User: How can a binder hold a site that combines an exposed strand edge, whose backbone needs hydrogen-bond partners, with a greasy helical patch? The target is a DUF1990 family protein from Agromyces agglutinans, and the design is a 72-residue minibinder.

Target: MGARTAGDDRPAVGTRPGEPRWPATGAGYRRSEISATIGSGDALWERATTDLMRWRVKTRSGFRVTPDAVARPGARPVIVARALGCSIREPVEVTEVARTLGRVGFAYRTLPGHPVDGEEAFILHRAGDAVVLTVRSLTRPARSGLWRFAYPLLRVAQLEARRRYLRALR

Starting design: PRLEIYQDLEGYSVDEMIDEFYDMLLIAKEYLEDNPDATAYIKVSDNLSFNLDKEIVEKYLEKFKKIKEELQ

Co-folded model of the target and the binder:
């Protein structure tokens, strides 16, 4: 693969938040899909989808998202990760929002300066009365020397965050 | 009170970044020994910074000492 330039360097769309099935994709990336039932009922569904679209999976999992706004296509907030005294600014862009009956989600891709190259999606969907949160990711470490230096810290933070995501909207 | 270190590490090799950051941690350790209720702020890029108390500095020193030994 040739050298990539800032601003034009977009990963292939691969988390597909609007699609119930997620086939194998993203050669060269770490692929992860985790799911949990977070509860049931229409009241939870309305609250959880509102919270999802305002980044609460991240903000209740130890991240800050600036500005605090609804995830809309083209939005470019900064996610701030903090752990063990370390603060990392993670610029992202929302690429896709999915809204259908019983399925609400969005995907974002990483931008230059982010410690990870990839894409992540947060998806709420109904399975009967159940409300299910699914998190899809396609990730690899950014190749800059700075993030190679910081990579061991990033791995620890990533593992802790995934455990928290599944509880964030309950 | 707090110690502040601003040193842009963009462009350094990974080995140089490790050495420079370790030196910053040693400076922070000495300061926090003299000022135990203080913190040390270290910023190494626009996107990477640290705000460390004495306990966390010691943890980072232990980790990076191991990393430096493995690179030797």

Reply: All structures and binding effects here are computed predictions, not experimental measurements. Binder N47, S49 and N51 pair backbone to backbone with target R89, S87 and G85. The binder's first helix covers target F149, while its second reaches target L84 and L153. Each candidate is compared with the template, the best design so far.

User: What does M17I+I18L+N51S do?

Reply: It is predicted to be harmless, with no gain, so the template stays. In the first helix, I17 meets target G145, L146 and F149 as methionine does, and L18 still touches F149. S51 keeps the backbone bond to target G85, which needs no particular side chain.

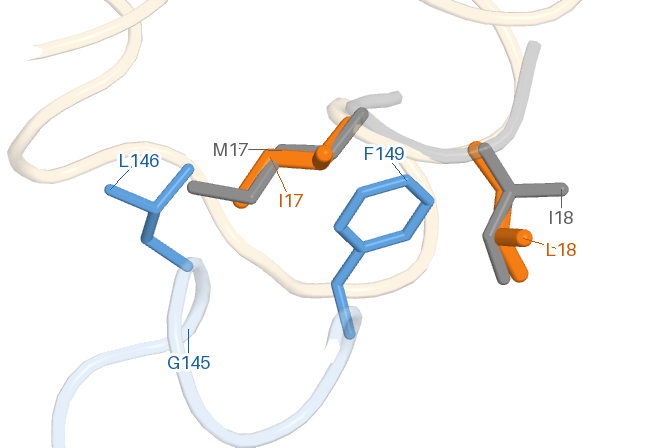
M17I and I18L beside target G145, L146 and F149, with old side chains gray, new ones orange and target residues blue. The close-ups each come from a single predicted structure, whose polar contacts are dashed; the description keeps to bonds found in a majority of the models.

User: And N51T+L71R?

Reply: This pair is predicted to be helpful and enters the template. T51 keeps the bond to target G85, although binder L52 stops resting on that glycine. Position 71, in the second helix, has no lasting target contact before or after. Threonine's branched side chain may favor the strand shape, but neither mutation is tested alone.

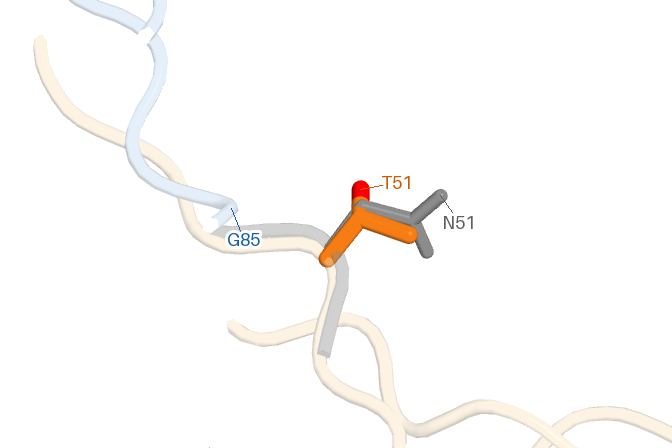
N51T beside target G85.

User: What about Y60W?

Reply: The change is predicted to be neutral and is not kept. Like tyrosine, tryptophan in this second-helix position hydrogen-bonds to the backbone of target L84 and lies against L153. Its extra packing against L84 brings no evident benefit.

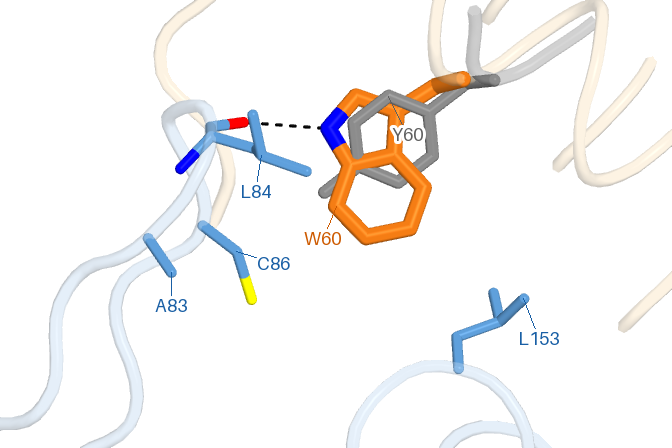
Y60W among target A83, L84, C86 and L153.

User: How does T51L+Y60M fare?

Reply: It is predicted to be harmful. L51 preserves the strand bond to target G85, but M60 loses the hydrogen bond to target L84 and only grazes L84 and L153. Binder I18 and N47 also lose packing against target F149 and R89, respectively. Removing an aromatic hydrogen-bond donor is a plausible cause, though T51L may contribute.

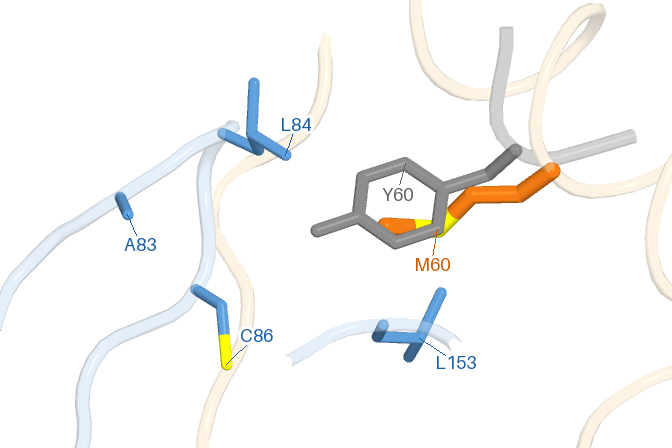
Y60M among target A83, L84, C86 and L153.

User: What happens with I27E+S49E+V57N?

Reply: Together they are predicted to be harmful. E49 retains the backbone bond to target S87, and helix positions 27 and 57 have no steady target contact either way. Binder Y60 gains packing against target L84, while N47 loses it against target R89. These shifts single out no mutation.

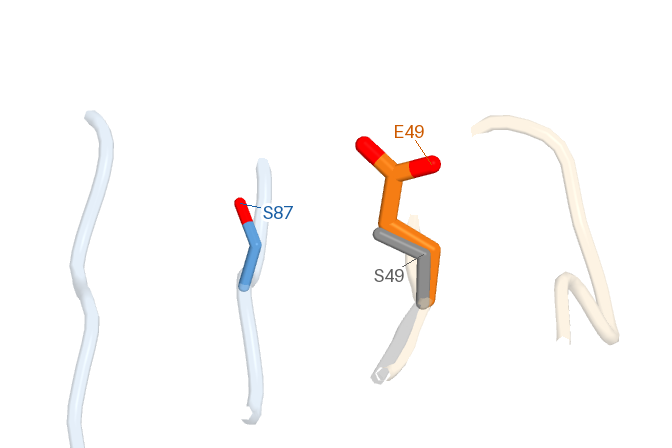
S49E beside target S87.

User: And F50W?

Reply: This candidate is predicted to be harmless but no better, so F50 stays. From the pairing strand, phenylalanine touches target C86 and L153, whereas tryptophan touches G85, C86 and F149. Binder Y60 adds packing against target L84. The larger ring seems to trade one nonpolar contact for others of similar worth.

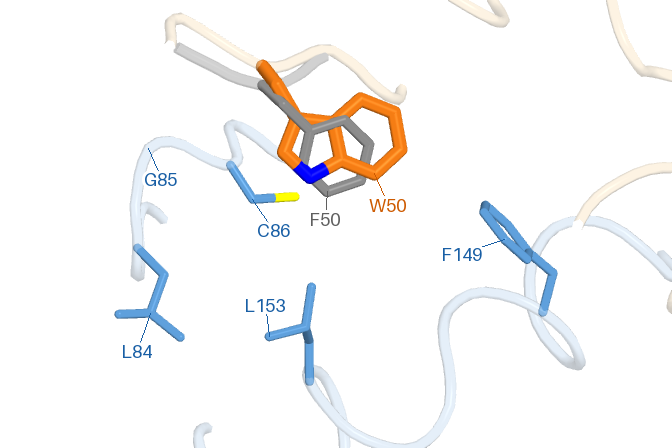
F50W among target L84, G85, C86, F149 and L153.

User: What does N47A do?

Reply: Alanine here is predicted to be harmful. This loop residue keeps its backbone bond to target R89 and its contact with W147, but no longer lies against R89. That loss may matter in this pose, despite new packing by binder L48 on target I88 and binder Y60 on target L84.

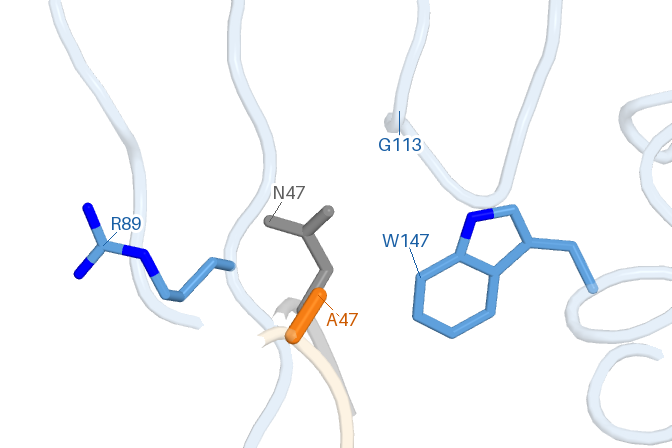
N47A near target R89, G113 and W147.

User: And L48A?

Reply: It is predicted to be harmful. Leucine reaches from the strand to target L146, W147 and F149, while alanine only brushes S87, I88 and L146. Binder V14 also loses target G145, though Y60 gains packing on target L84. A methyl group is probably too small to fill this hydrophobic space.

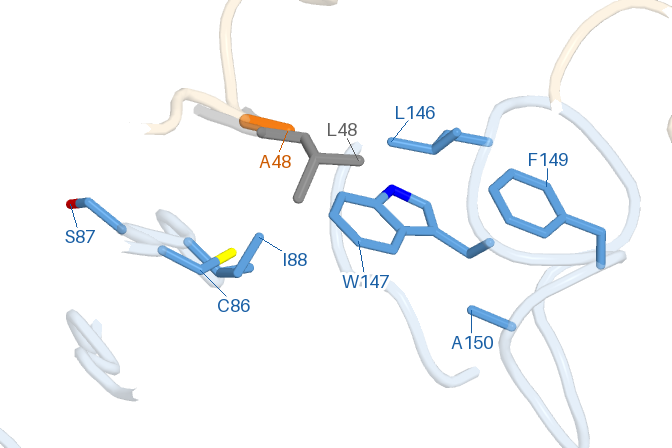
L48A among target C86, S87, I88, L146, W147, F149 and A150.

User: How about N47G?

Reply: The effect is predicted to be neutral, and the template stays. Glycine gives up asparagine's contacts with target R89 and W147, including the backbone bond, and the binder docks differently. The contacts do not explain the tie, but N47 appears dispensable in this other pose.

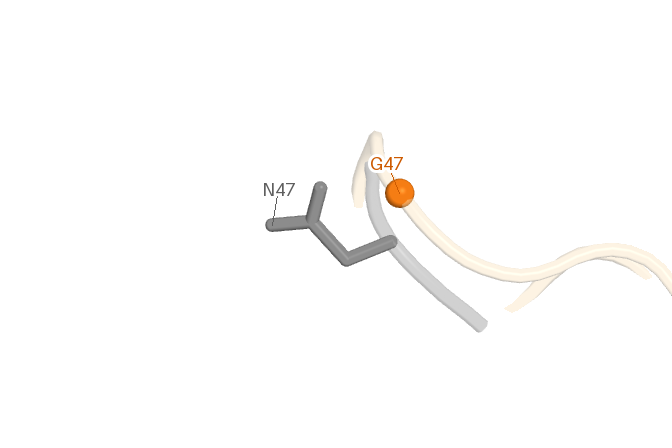
N47G with the old binder laid onto the new pose, and no target residue close enough to draw.

User: What comes of Y12L+S49E?

Reply: This pair is predicted to be severely harmful. The binder can no longer be placed reliably, so there are no new contacts to read. In the template, loop residue Y12 has no steady target contact and S49 pairs with target S87. Both candidates carrying S49E fare worse, making it suspect, but losing Y12 could also disturb the binder's fold.

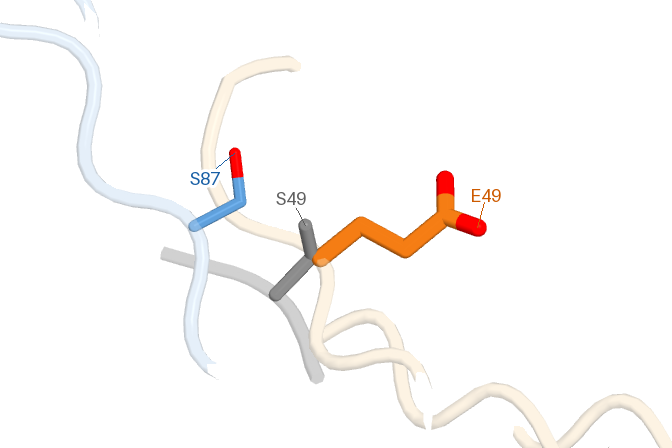
S49E beside target S87, with the variant laid onto the template's pose.

User: What about V14I+F50M+F64V?

Reply: The combination is predicted to be harmful. I14 keeps target R148 but loses G145 and F149, M50 keeps target C86 but loses L153, and V64 leaves target F149 and merely skims L153. Neighboring contacts shift both ways, with binder L48 also losing F149. Uncovering that ring may be the cost, though no single mutation can be blamed.

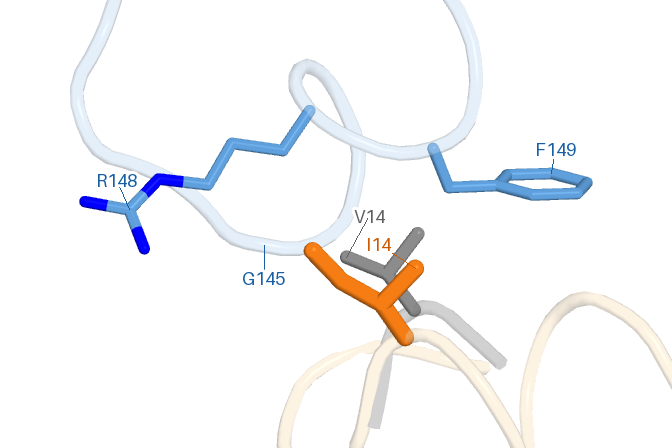
V14I near target G145, R148 and F149.

User: And T51N+F64Q?

Reply: It is predicted to be harmful. The binder changes pose, position 51 loses its bond to target G85, and position 64 leaves target F149. Polar glutamine is probably a poor substitute for a ring there, but the candidate also reverses half of an earlier helpful pair.

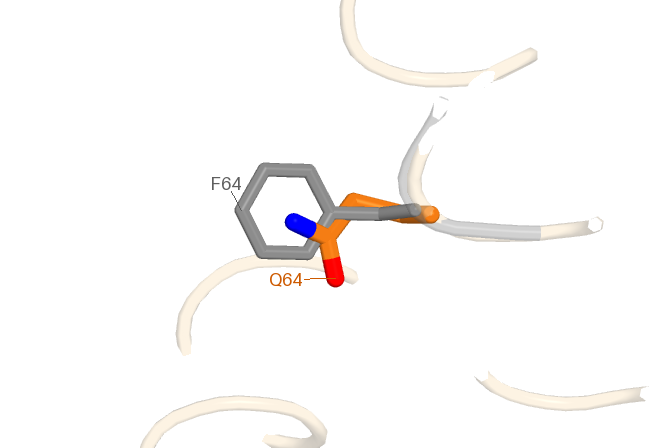
F64Q with the old binder laid onto the new pose, and no target residue within drawing range.

User: How does L48M+L52K turn out?

Reply: These strand mutations are predicted to be harmful. In the template, L48 nestles against target L146, W147 and F149, and L52 grazes target L84. The candidate sits differently, with neither new residue in steady contact. Methionine's flexibility, lysine's charge or both could be responsible.

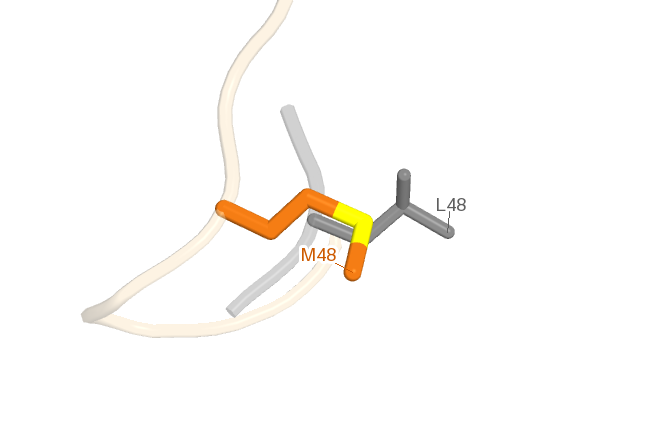
L48M with the old binder laid onto the new pose, and no target residue near enough to show.

User: What about V14A+F50I?

Reply: This candidate is predicted to be harmful. A14 loses valine's contacts with target G145, R148 and F149, while I50 keeps target C86 but loses L153. Both side chains shrink, plausibly leaving the target's helical patch less covered.

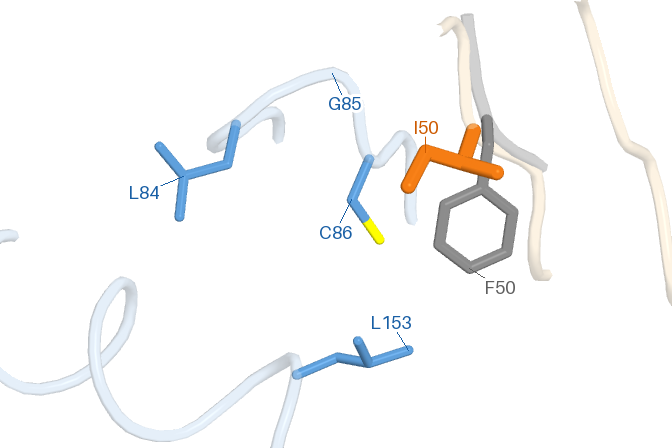
F50I among target L84, G85, C86 and L153.

User: And Q7K?

Reply: It is predicted to be very helpful and joins the template. Position 7, on the binder's first strand, makes no steady target contact as either glutamine or lysine. The mutation adds a positive charge, but the contacts do not explain the large gain.

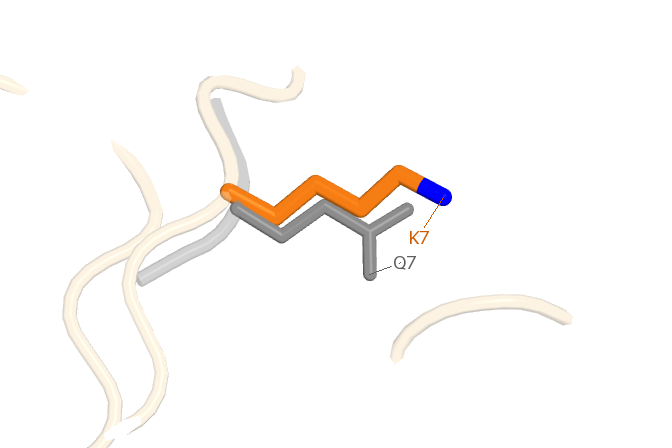
Q7K, with no target residue close enough to draw.

User: What does I56M do?

Reply: It is predicted to be harmless, without benefit, so I56 stays. Isoleucine in the second helix rests on target L84, whereas methionine only brushes L84 and G85. Binder K63 also loses a contact with target L153. This part of the interface seems to tolerate looser packing.

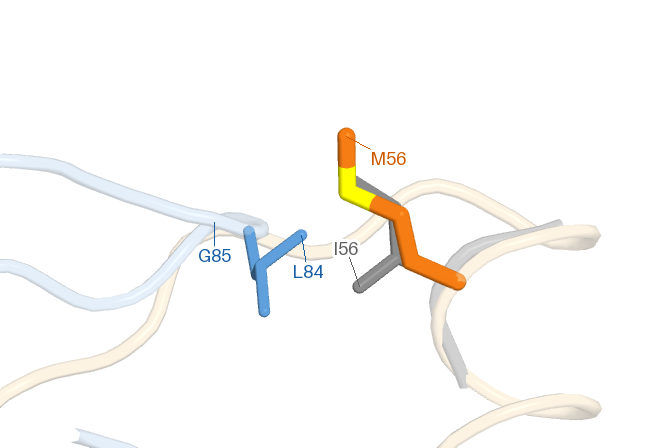
I56M beside target L84 and G85.

User: How about I18V+I27E+E33K?

Reply: These first-helix mutations are predicted to be helpful, and all are kept. V18 touches target F149 as isoleucine does, positions 27 and 33 remain without steady target contacts, and binder K63 loses target L153. The contacts offer no clear cause, and credit cannot be divided. I27E, earlier part of a harmful set, is evidently acceptable in this company.

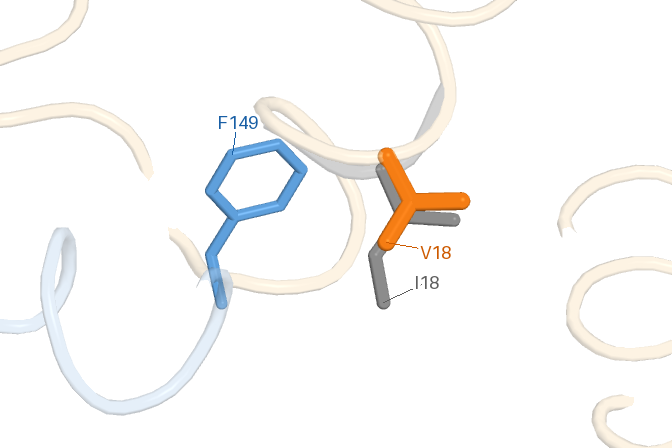
I18V beside target F149.

User: Which design is best overall?

Reply: The one carrying Q7K+I18V+I27E+E33K+N51T+L71R. It is predicted to be far better than the start, and its interface is modelled with confidence.

Final design: PRLEIYKDLEGYSVDEMVDEFYDMLLEAKEYLKDNPDATAYIKVSDNLSFTLDKEIVEKYLEKFKKIKEERQ

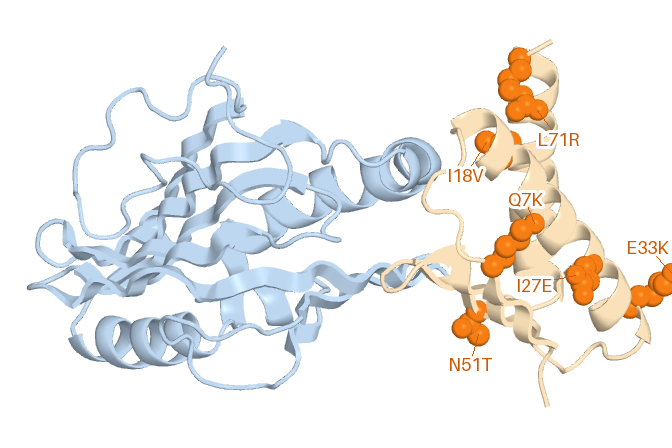
The final complex, with the target pale blue, the binder pale orange and side chains that differ from the start as orange spheres.

User: So what does this target want from a binder?

Reply: The predictions favor backbone pairing from binder positions 47, 49 and 51 to target R89, S87 and G85, with asparagine, serine and threonine in those places. Between them, they favor leucine at 48 against target L146, W147 and F149, and an aromatic ring at 50 against target C86.

Around target F149, the favored design sets a nonpolar collar of binder V14, M17, V18, F21 and F64, with room for conservative swaps at 17 and 18. At binder position 60, tyrosine or tryptophan supplies both a hydrogen bond to the backbone of target L84 and a surface for L153.

The predictions disfavor alanine at 47 or 48. They also argue against glutamate at 49, replacing V14 and removing the rings at 50, 60 or 64, although that evidence comes from combined mutations. Every predicted gain preserves the core contacts and includes a change outside them, most clearly lysine at 7, so positions that do not touch the target are worth exploring too.